The starting design is a helical minibinder of 65 residues that rests its first and fourth helices against a peptidase and extends its C-terminal tail across the target's surface. All structures and outcomes described here are computed from models of the interface rather than measured.

Target sequence: MLSEHFSESEMSCHHCGQLPAGGISGVLLDGLERLRTIVGKPIYVTNAYRCPEHNAAVGGVSNSQHVHGTAADIYVDGMGVWELANICKQIFDGVGEYYGQEFVHVDMRDNGNSTGVYLWDDQE

Starting design: SQRRLERMFKRMVRIQKFWGVESEITKELEKALKEGKPSRELLEKAKKYFRKNPYLWADFVSSMQ

The predicted pose of the binder on its target:
Amino acid sequence: MLSEHFSESEMSCHHCGQLPAGGISGVLLDGLERLRTIVGKPIYVTNAYRCPEHNAAVGGVSNSQHVHGTAADIYVDGMGVWELANICKQIFDGVGEYYGQEFVHVDMRDNGNSTGVYLWDDQE
Amino acid sequence: SQRRLERMFKRMVRIQKFWGVESEITKELEKALKEGKPSRELLEKAKKYFRKNPYLWADFVSSMQ
């Protein structure tokens, strides 16, 4: 286990079976554990680390946070995207709201000197 | 919106081809894209197919960022 509730297997790339060279970001894992405590339910991770080949295959941008091991795509049964994202904005540096596929992207991106969360959604 | 449905169909086709698991649903998605007539009914049918394979589902429910 990488942390209390998050395993190497679920955080590894589904294509190559590995974690990134530097491992999964400790700051990301701490954020996910804090979220787990707040929501009080299992957090399902669909993608965390994506190797460059897998990332390209799913249409990911070349500098994706997933390629750096700093991101996770998540959902919680019985919790909508809006509700989950509102909690995630208190914890993570990047939050993507995907209403079409019903998940939230979280990451610990470097926002430079910005003090806010980088927020986006899949709406037009 | 139709544009959002088209993006989801294209992504589903791409994922199926990557994993080498093309099927009749792939042909239905491609036909809808060619004709410019994606539907929510076909999307839900395709989602049921994707849920049967954990890697297809995981890649569909994932961010490009």
């Amino acid at each position: 286990m990488l942390s209390e509730h998050f395993s190497e297997s679920e955080m590894s790339c589904h294509h190559c079976g590995q974690l990134p060279a530097g491992g999964i970001s400790g700051v990301l894992l701490d954020g996910l554990e804090r979220l787990r405590t707040i929501v009080g339910k299992p957090i399902y991770v669909t993608n965390a680390y994506r190797c460059p080949e897998h990332n390209a295959a799913v249409g990911g941008v070349s500098n994706s946070q997933h390629v750096h091991g700093t991101a996770a795509d998540i959902y919680v049964d019985g919790m909508g995207v809006w509700e989950l994202a509102n909690i995630c904005k208190q914890i993570f540096d990047g939050v993507g709201e995907y209403y079409g596929q019903e998940f939230v992207h979280v990451d610990m991106r470097d926002n430079g000197n910005s003090t806010g969360v980088y927020l986006w959604d899949d709406q037009e | 919106s139709q544009r959002r449905l088209e993006r989801m169909f294209k992504r589903m086709v791409r994922i199926q081809k990557f994993w080498g698991v093309e099927s009749e649903i792939t042909k239905e998605l491609e036909k809808a894209l060619k004709e410019g007539k994606p539907s929510r009914e076909l999307l839900e049918k395709a989602k049921k197919y994707f849920r049967k394979n954990p890697y297809l589902w995981a890649d569909f429910v994932s961010s490009m960022q």

In the binder's first helix, F18 lies against target H15, H54 and A57, and W19 against target H14 and H15. In the fourth, D59 hydrogen-bonds to target H54. The tail attaches largely through backbone hydrogen bonds, with its S63 set among target Y98, F103 and H105. Each candidate is made from, and compared with, the best design so far, called the template. Mutations always refer to the binder.

## Candidate 1

R11->K leaves predicted binding essentially unchanged. Both side chains are long and positively charged, and both only graze target V58 and Q101. Small contact shifts elsewhere bring no net advantage, so the starting design remains the template.

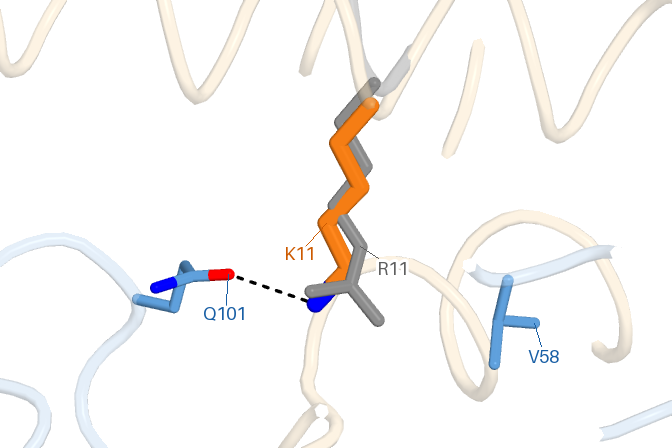
R11->K beside target V58 and Q101, with the old side chain in gray, the new one in orange and target residues in blue. Dashes in these pictures mark polar contacts in a single prediction; the discussion ignores those that don't recur across predictions.

## Candidate 2

R3->H/A58->G/F60->V is predicted to bind worse. Binder position 3 loses a marginal contact, while positions 58 and 60 keep their backbone hydrogen bonds but no longer rest against target T46 and Q101, respectively. Reduced packing and glycine's flexibility in a helix are plausible causes.

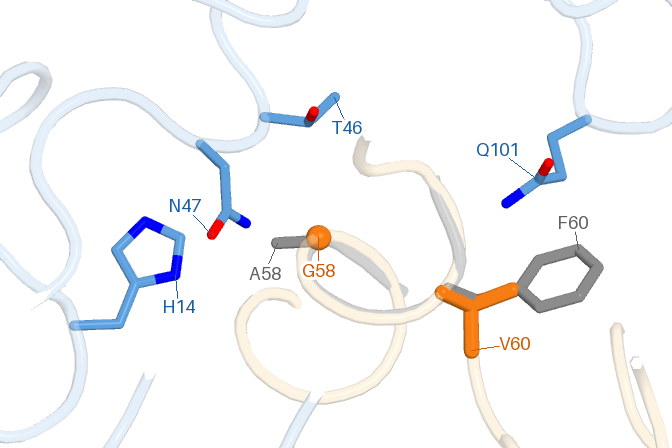
A58->G and F60->V with target H14, T46, N47 and Q101.

## Candidate 3

R11->I/Q65->H is predicted to weaken binding. In the template, binder Q65 lies against target W120 and bonds through its backbone to target S64 and Q65. The candidate cannot be placed reliably, so its contacts, and each mutation's share of the loss, are unknown.

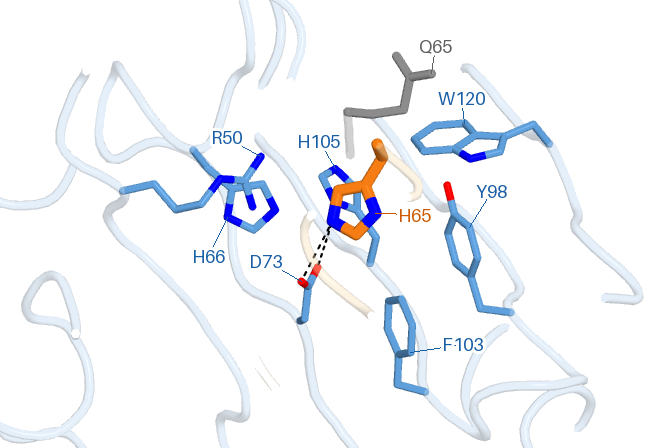
Q65->H with target residues including H66, Y98 and W120.

## Candidate 4

With F18->S/M64->Y, the design is predicted to bind worse. Serine removes the ring that covers target H15, H54 and A57, and tyrosine replaces a flexible methionine lying over target G59 and G60. The modelled complex is too uncertain to show which change matters.

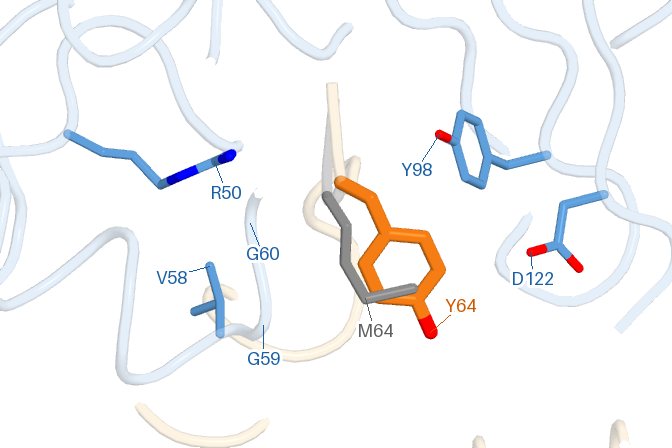
M64->Y with target residues including G59, G60 and Y98.

## Candidate 5

Predicted binding weakens with V61->N/M64->L. Leucine preserves methionine's contacts, whereas asparagine gives up the packing and backbone hydrogen bond with target T46 and lies against target Q101 and F103. Binder F60 also loses its bond to target Q101. These losses may explain the result, although neither mutation is tested alone.

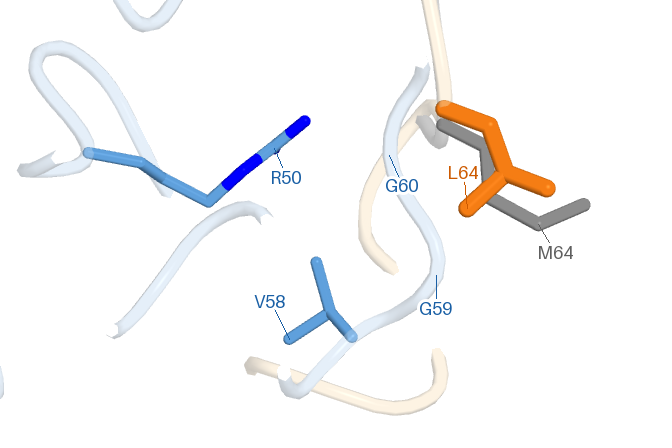
M64->L near target R50, V58, G59 and G60.

## Candidate 6

R4->K makes no appreciable difference to predicted binding. Arginine only brushes the target's terminal D122, Q123 and E124, and lysine brushes the first two, so the exchange conserves charge at a loosely engaged position.

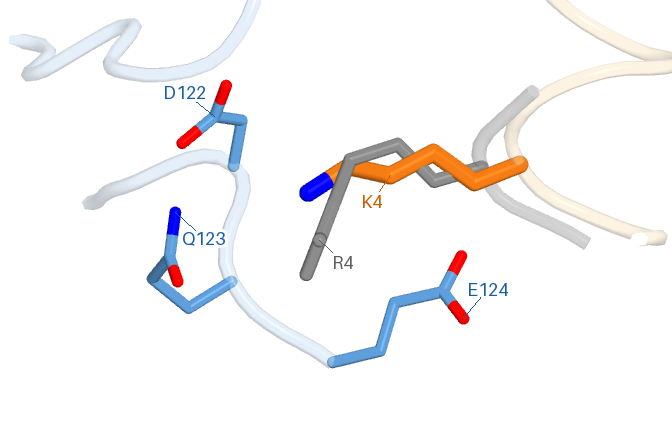
R4->K beside target D122, Q123 and E124.

## Candidate 7

R4->T/F18->A/M64->F is predicted to bind about as well as the template. Threonine makes no lasting contact, phenylalanine reproduces methionine's contacts, and alanine reaches only target A57. Binder D59 loses packing, but binder W19 now meets target H54, and the first helix gains other contacts that may offset the missing ring.

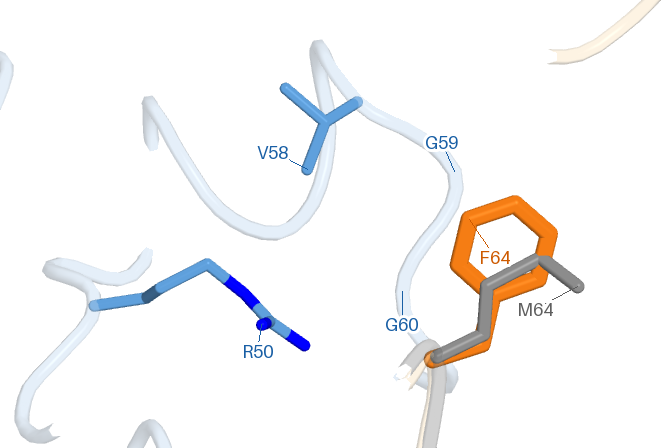
M64->F near target R50, V58, G59 and G60.

## Candidate 8

R11->L/A58->Y is predicted to bind far worse. The template's small A58 sits directly against target T46, where tyrosine may be too bulky, and leucine removes a charge from the first helix. No dependable binding geometry emerges, so crowding remains a conjecture.

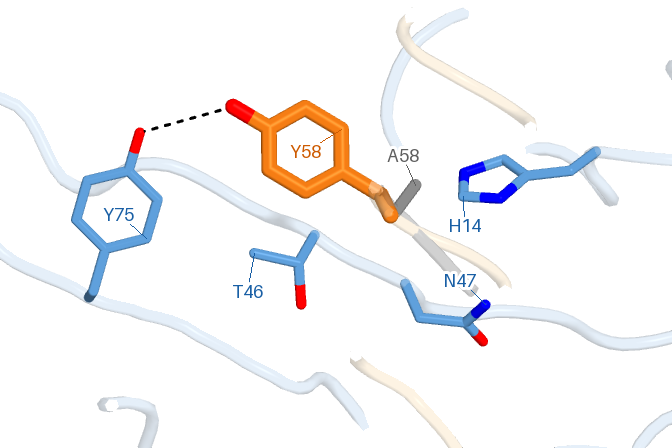
A58->Y with target H14, T46, N47 and Y75.

## Candidate 9

On its own, F60->V has little effect on predicted binding. Valine scarcely reaches target Q101, but binder M8 takes up contact there, and binder R11 bonds to the backbone of target V58. This suggests that the loss in candidate 2 involves its other mutations.

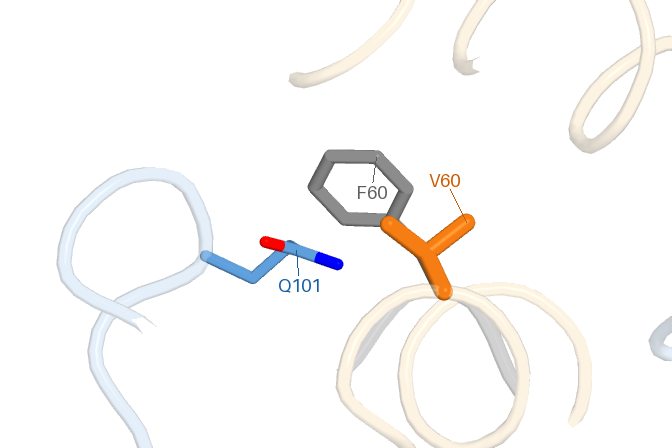
F60->V beside target Q101.

## Candidate 10

M64->P is predicted to strengthen binding. Proline trades methionine's contacts with target G59 and G60 for packing against target Y98, while keeping the backbone hydrogen bond to target V61. Proline rings suit aromatic surfaces and restrict backbone motion, so the tail may be held closer to its bound shape. Elsewhere, binder R11 gains a hydrogen bond and binder F60 loses one. This candidate becomes the template.

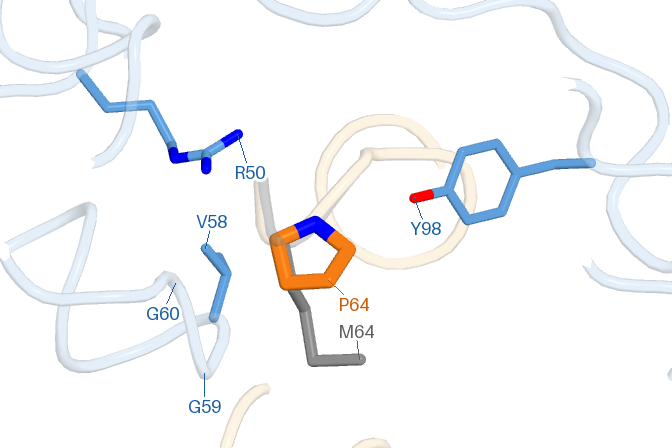
M64->P with target R50, V58, G59, G60 and Y98.

## Candidate 11

Adding Y55->I/A58->D gives a design predicted to bind better. Isoleucine drops tyrosine's contact with target H14, but aspartate reaches that histidine while retaining alanine's packing on target T46 and backbone bond to target N47. A short, acidic side chain plausibly suits this polar patch, though the credit cannot be divided. Both mutations join P64 in the template.

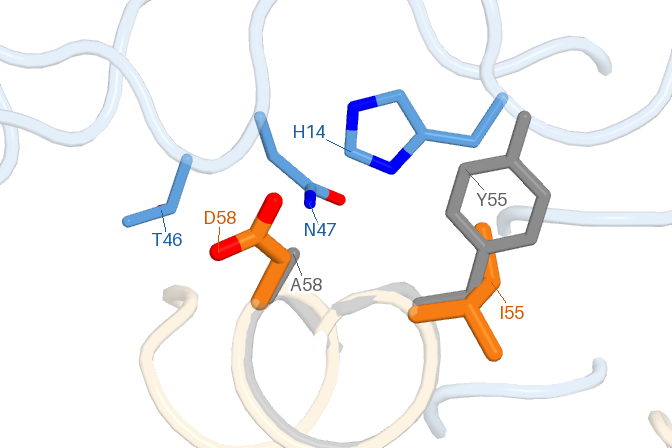
Y55->I and A58->D with target H14, T46 and N47.

## Candidate 12

S63->E is predicted to weaken binding sharply. Glutamate keeps serine's backbone bonds to target R50 and D73, its hydrogen bonds to target Y98 and H105, and its aromatic packing. However, binder P64 leaves target Y98, and the backbone bond between binder Q65 and target Q65 disappears. A longer, charged side chain near the target's acidic D73 probably unsettles the tail.

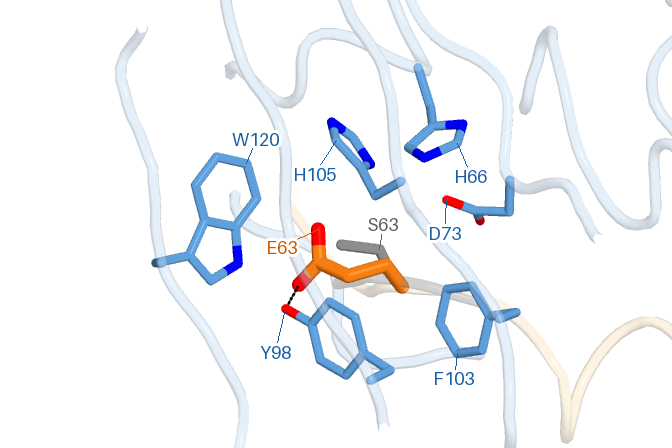
S63->E among target residues including D73, Y98, F103 and H105.

## Candidate 13

D58->A/F60->V/S63->D is predicted to bind much worse. Alanine loses contact with target H14, and valine only skims target Q101 and F103. Binder D63 retains serine's contacts but brings a negative charge close to target D73. Repulsion would agree with the glutamate result, although the accompanying mutations may contribute.

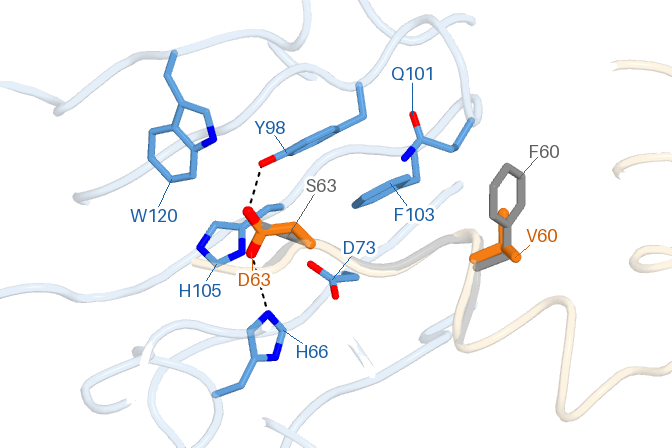
S63->D and F60->V with target residues including D73, Q101 and H105.

## Candidate 14

W19->Y/V61->N leaves predicted binding about level. Tyrosine touches the target's histidines more lightly than tryptophan does. Asparagine keeps the backbone bond to target T46 but shifts its packing from target T46 and F103 to Q101. A new hydrogen bond from binder D59 to target H14 may balance contacts lost by binder D58. The template is unchanged.

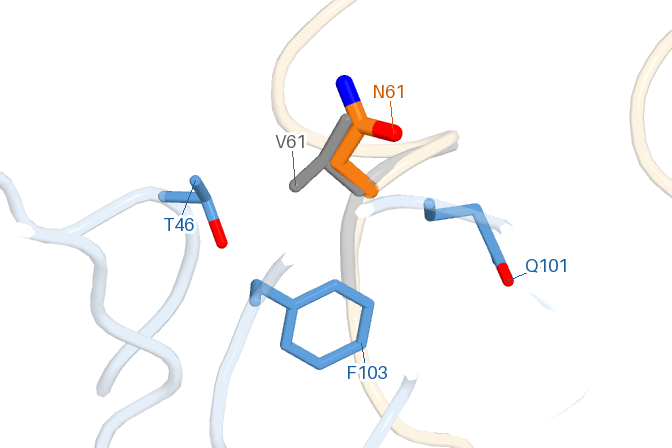
V61->N beside target T46, Q101 and F103.

## Candidate 15

Predicted binding falls steeply with R11->Y/W19->N/Q65->N. In the template, these positions respectively bond to the backbone of target V58, cover target H14 and H15, and rest on target W120. Several supports may be lost together, but the candidate's placement is too doubtful to confirm this.

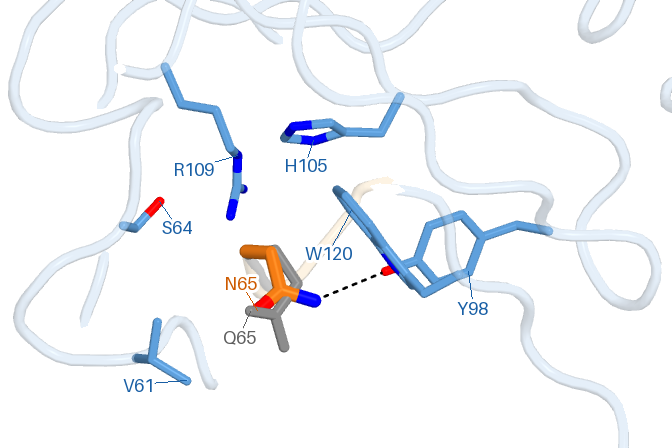
Q65->N with target residues including S64, R109 and W120.

## Candidate 16

R40->K/V61->F/S63->D is predicted to weaken binding greatly. Binder R40 has no stable target contact, phenylalanine adds bulk near target T46 and F103, and aspartate again puts an acid near target D73. Earlier results make the acid a likely contributor, but there is no trustworthy model of the new contacts.

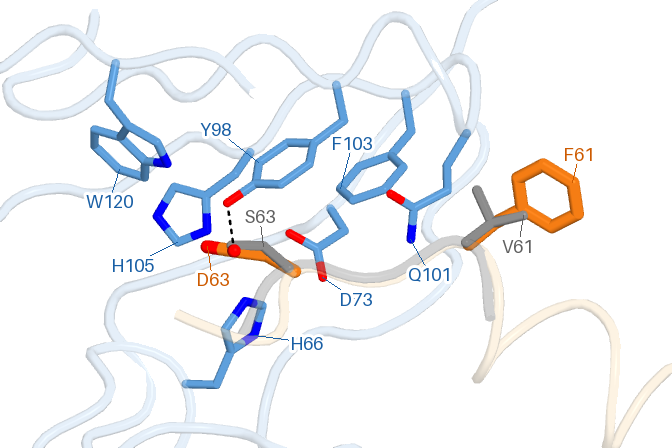
V61->F and S63->D with target residues including D73, Y98 and F103.

## Candidate 17

With S62->L, the design is predicted to bind far worse. Serine rests against target N47 alone, while leucine also reaches target R50 and V58. Meanwhile, binder D58 loses its packing on target T46, and binder D58 and D59 both lose hydrogen bonds to target N47. The extra bulk appears to gain contact at the expense of the fourth helix's fit.

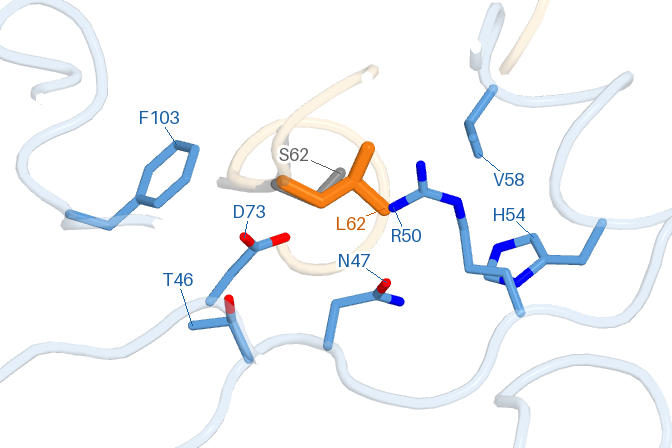
S62->L among target residues including T46, N47, R50 and V58.

## Candidate 18

W19->Y/F60->V/V61->N is predicted to bind better. Tyrosine and valine touch the target only lightly, and asparagine lies against target Q101 with the backbone bond to target T46 intact. As in candidate 14, binder D59 bonds to target H14 while binder D58 loses contacts; here binder R4 also bonds to the backbone of target D122. Only F60->V separates the two candidates, yet it is neutral in the starting design, so its benefit seems to depend on context. The local contacts do not clearly explain why. All three mutations enter the template.

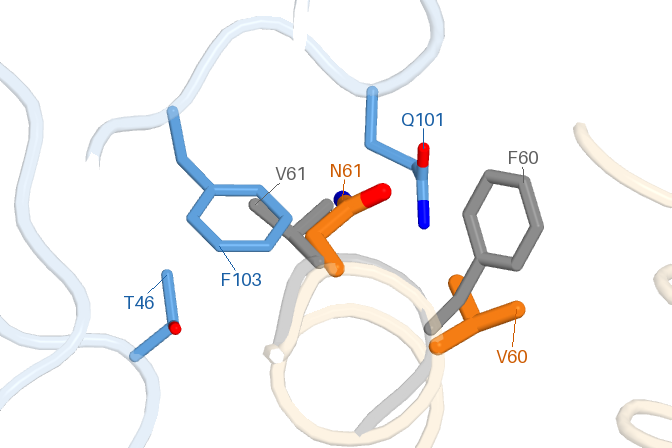
F60->V and V61->N with target T46, Q101 and F103.

## Candidate 19

F18->Y is predicted to weaken binding severely. Phenylalanine lies against target H15, E53, H54 and A57, whereas tyrosine keeps only A57, and binder D59 loses its packing on target H54. Since alanine is tolerated in candidate 7, albeit with different neighbours, lost contact may not be the whole cause. The added hydroxyl may itself be hard to accommodate.

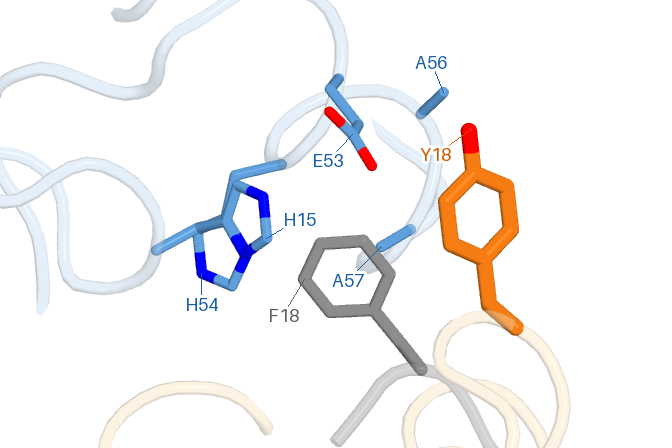
F18->Y with target H15, E53, H54, A56 and A57.

## The resulting design and the target's preferences

Candidate 18 is the best design overall. It carries W19->Y/Y55->I/A58->D/F60->V/V61->N/M64->P, has a confidently modelled interface, and is predicted to bind far better than the start.

Final design: SQRRLERMFKRMVRIQKFYGVESEITKELEKALKEGKPSRELLEKAKKYFRKNPILWDDVNSSPQ

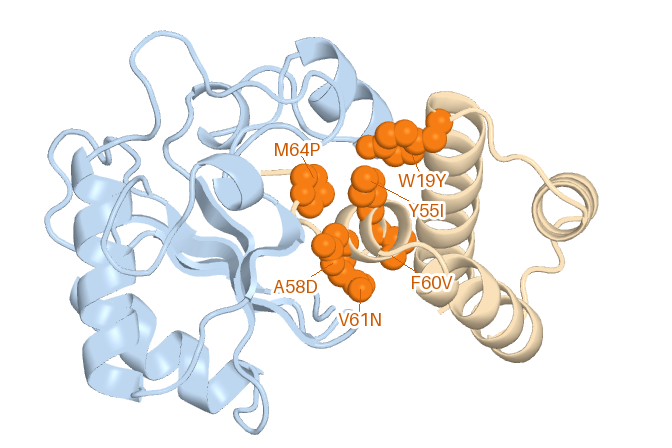
The final complex, with the target in pale blue, the binder in pale orange and side chains that differ from the start as orange spheres.

The predictions favor a binder whose tail hydrogen-bonds through its backbone to target T46, R50, V61, S64, Q65 and D73. They prefer small serines at binder positions 62 and 63, followed by a proline at 64 that rests on target Y98. Binder Q65 is retained against target W120, although its replacements are tested only in combination.

On the binder's helices, D59 supplies hydrogen bonds to target H14, N47 and H54, and F18 fits the patch around target H54 and A57. Binder R11 bonds to the backbone of target V58, while binder R4 and R7 form salt bridges with target E124. Binder I55 and D58 are favored as a pair, and Y19, V60 and N61 as a group.

The clearest things to avoid are an acidic side chain at binder position 63, leucine's bulk at 62 and tyrosine at 18. Glycine or tyrosine at 58 is also suspect, on the weaker evidence of combined mutations. Overall, the predictions favor compact side chains that preserve the hydrogen bonds of the fourth helix and tail over larger ones that add contact while disturbing them.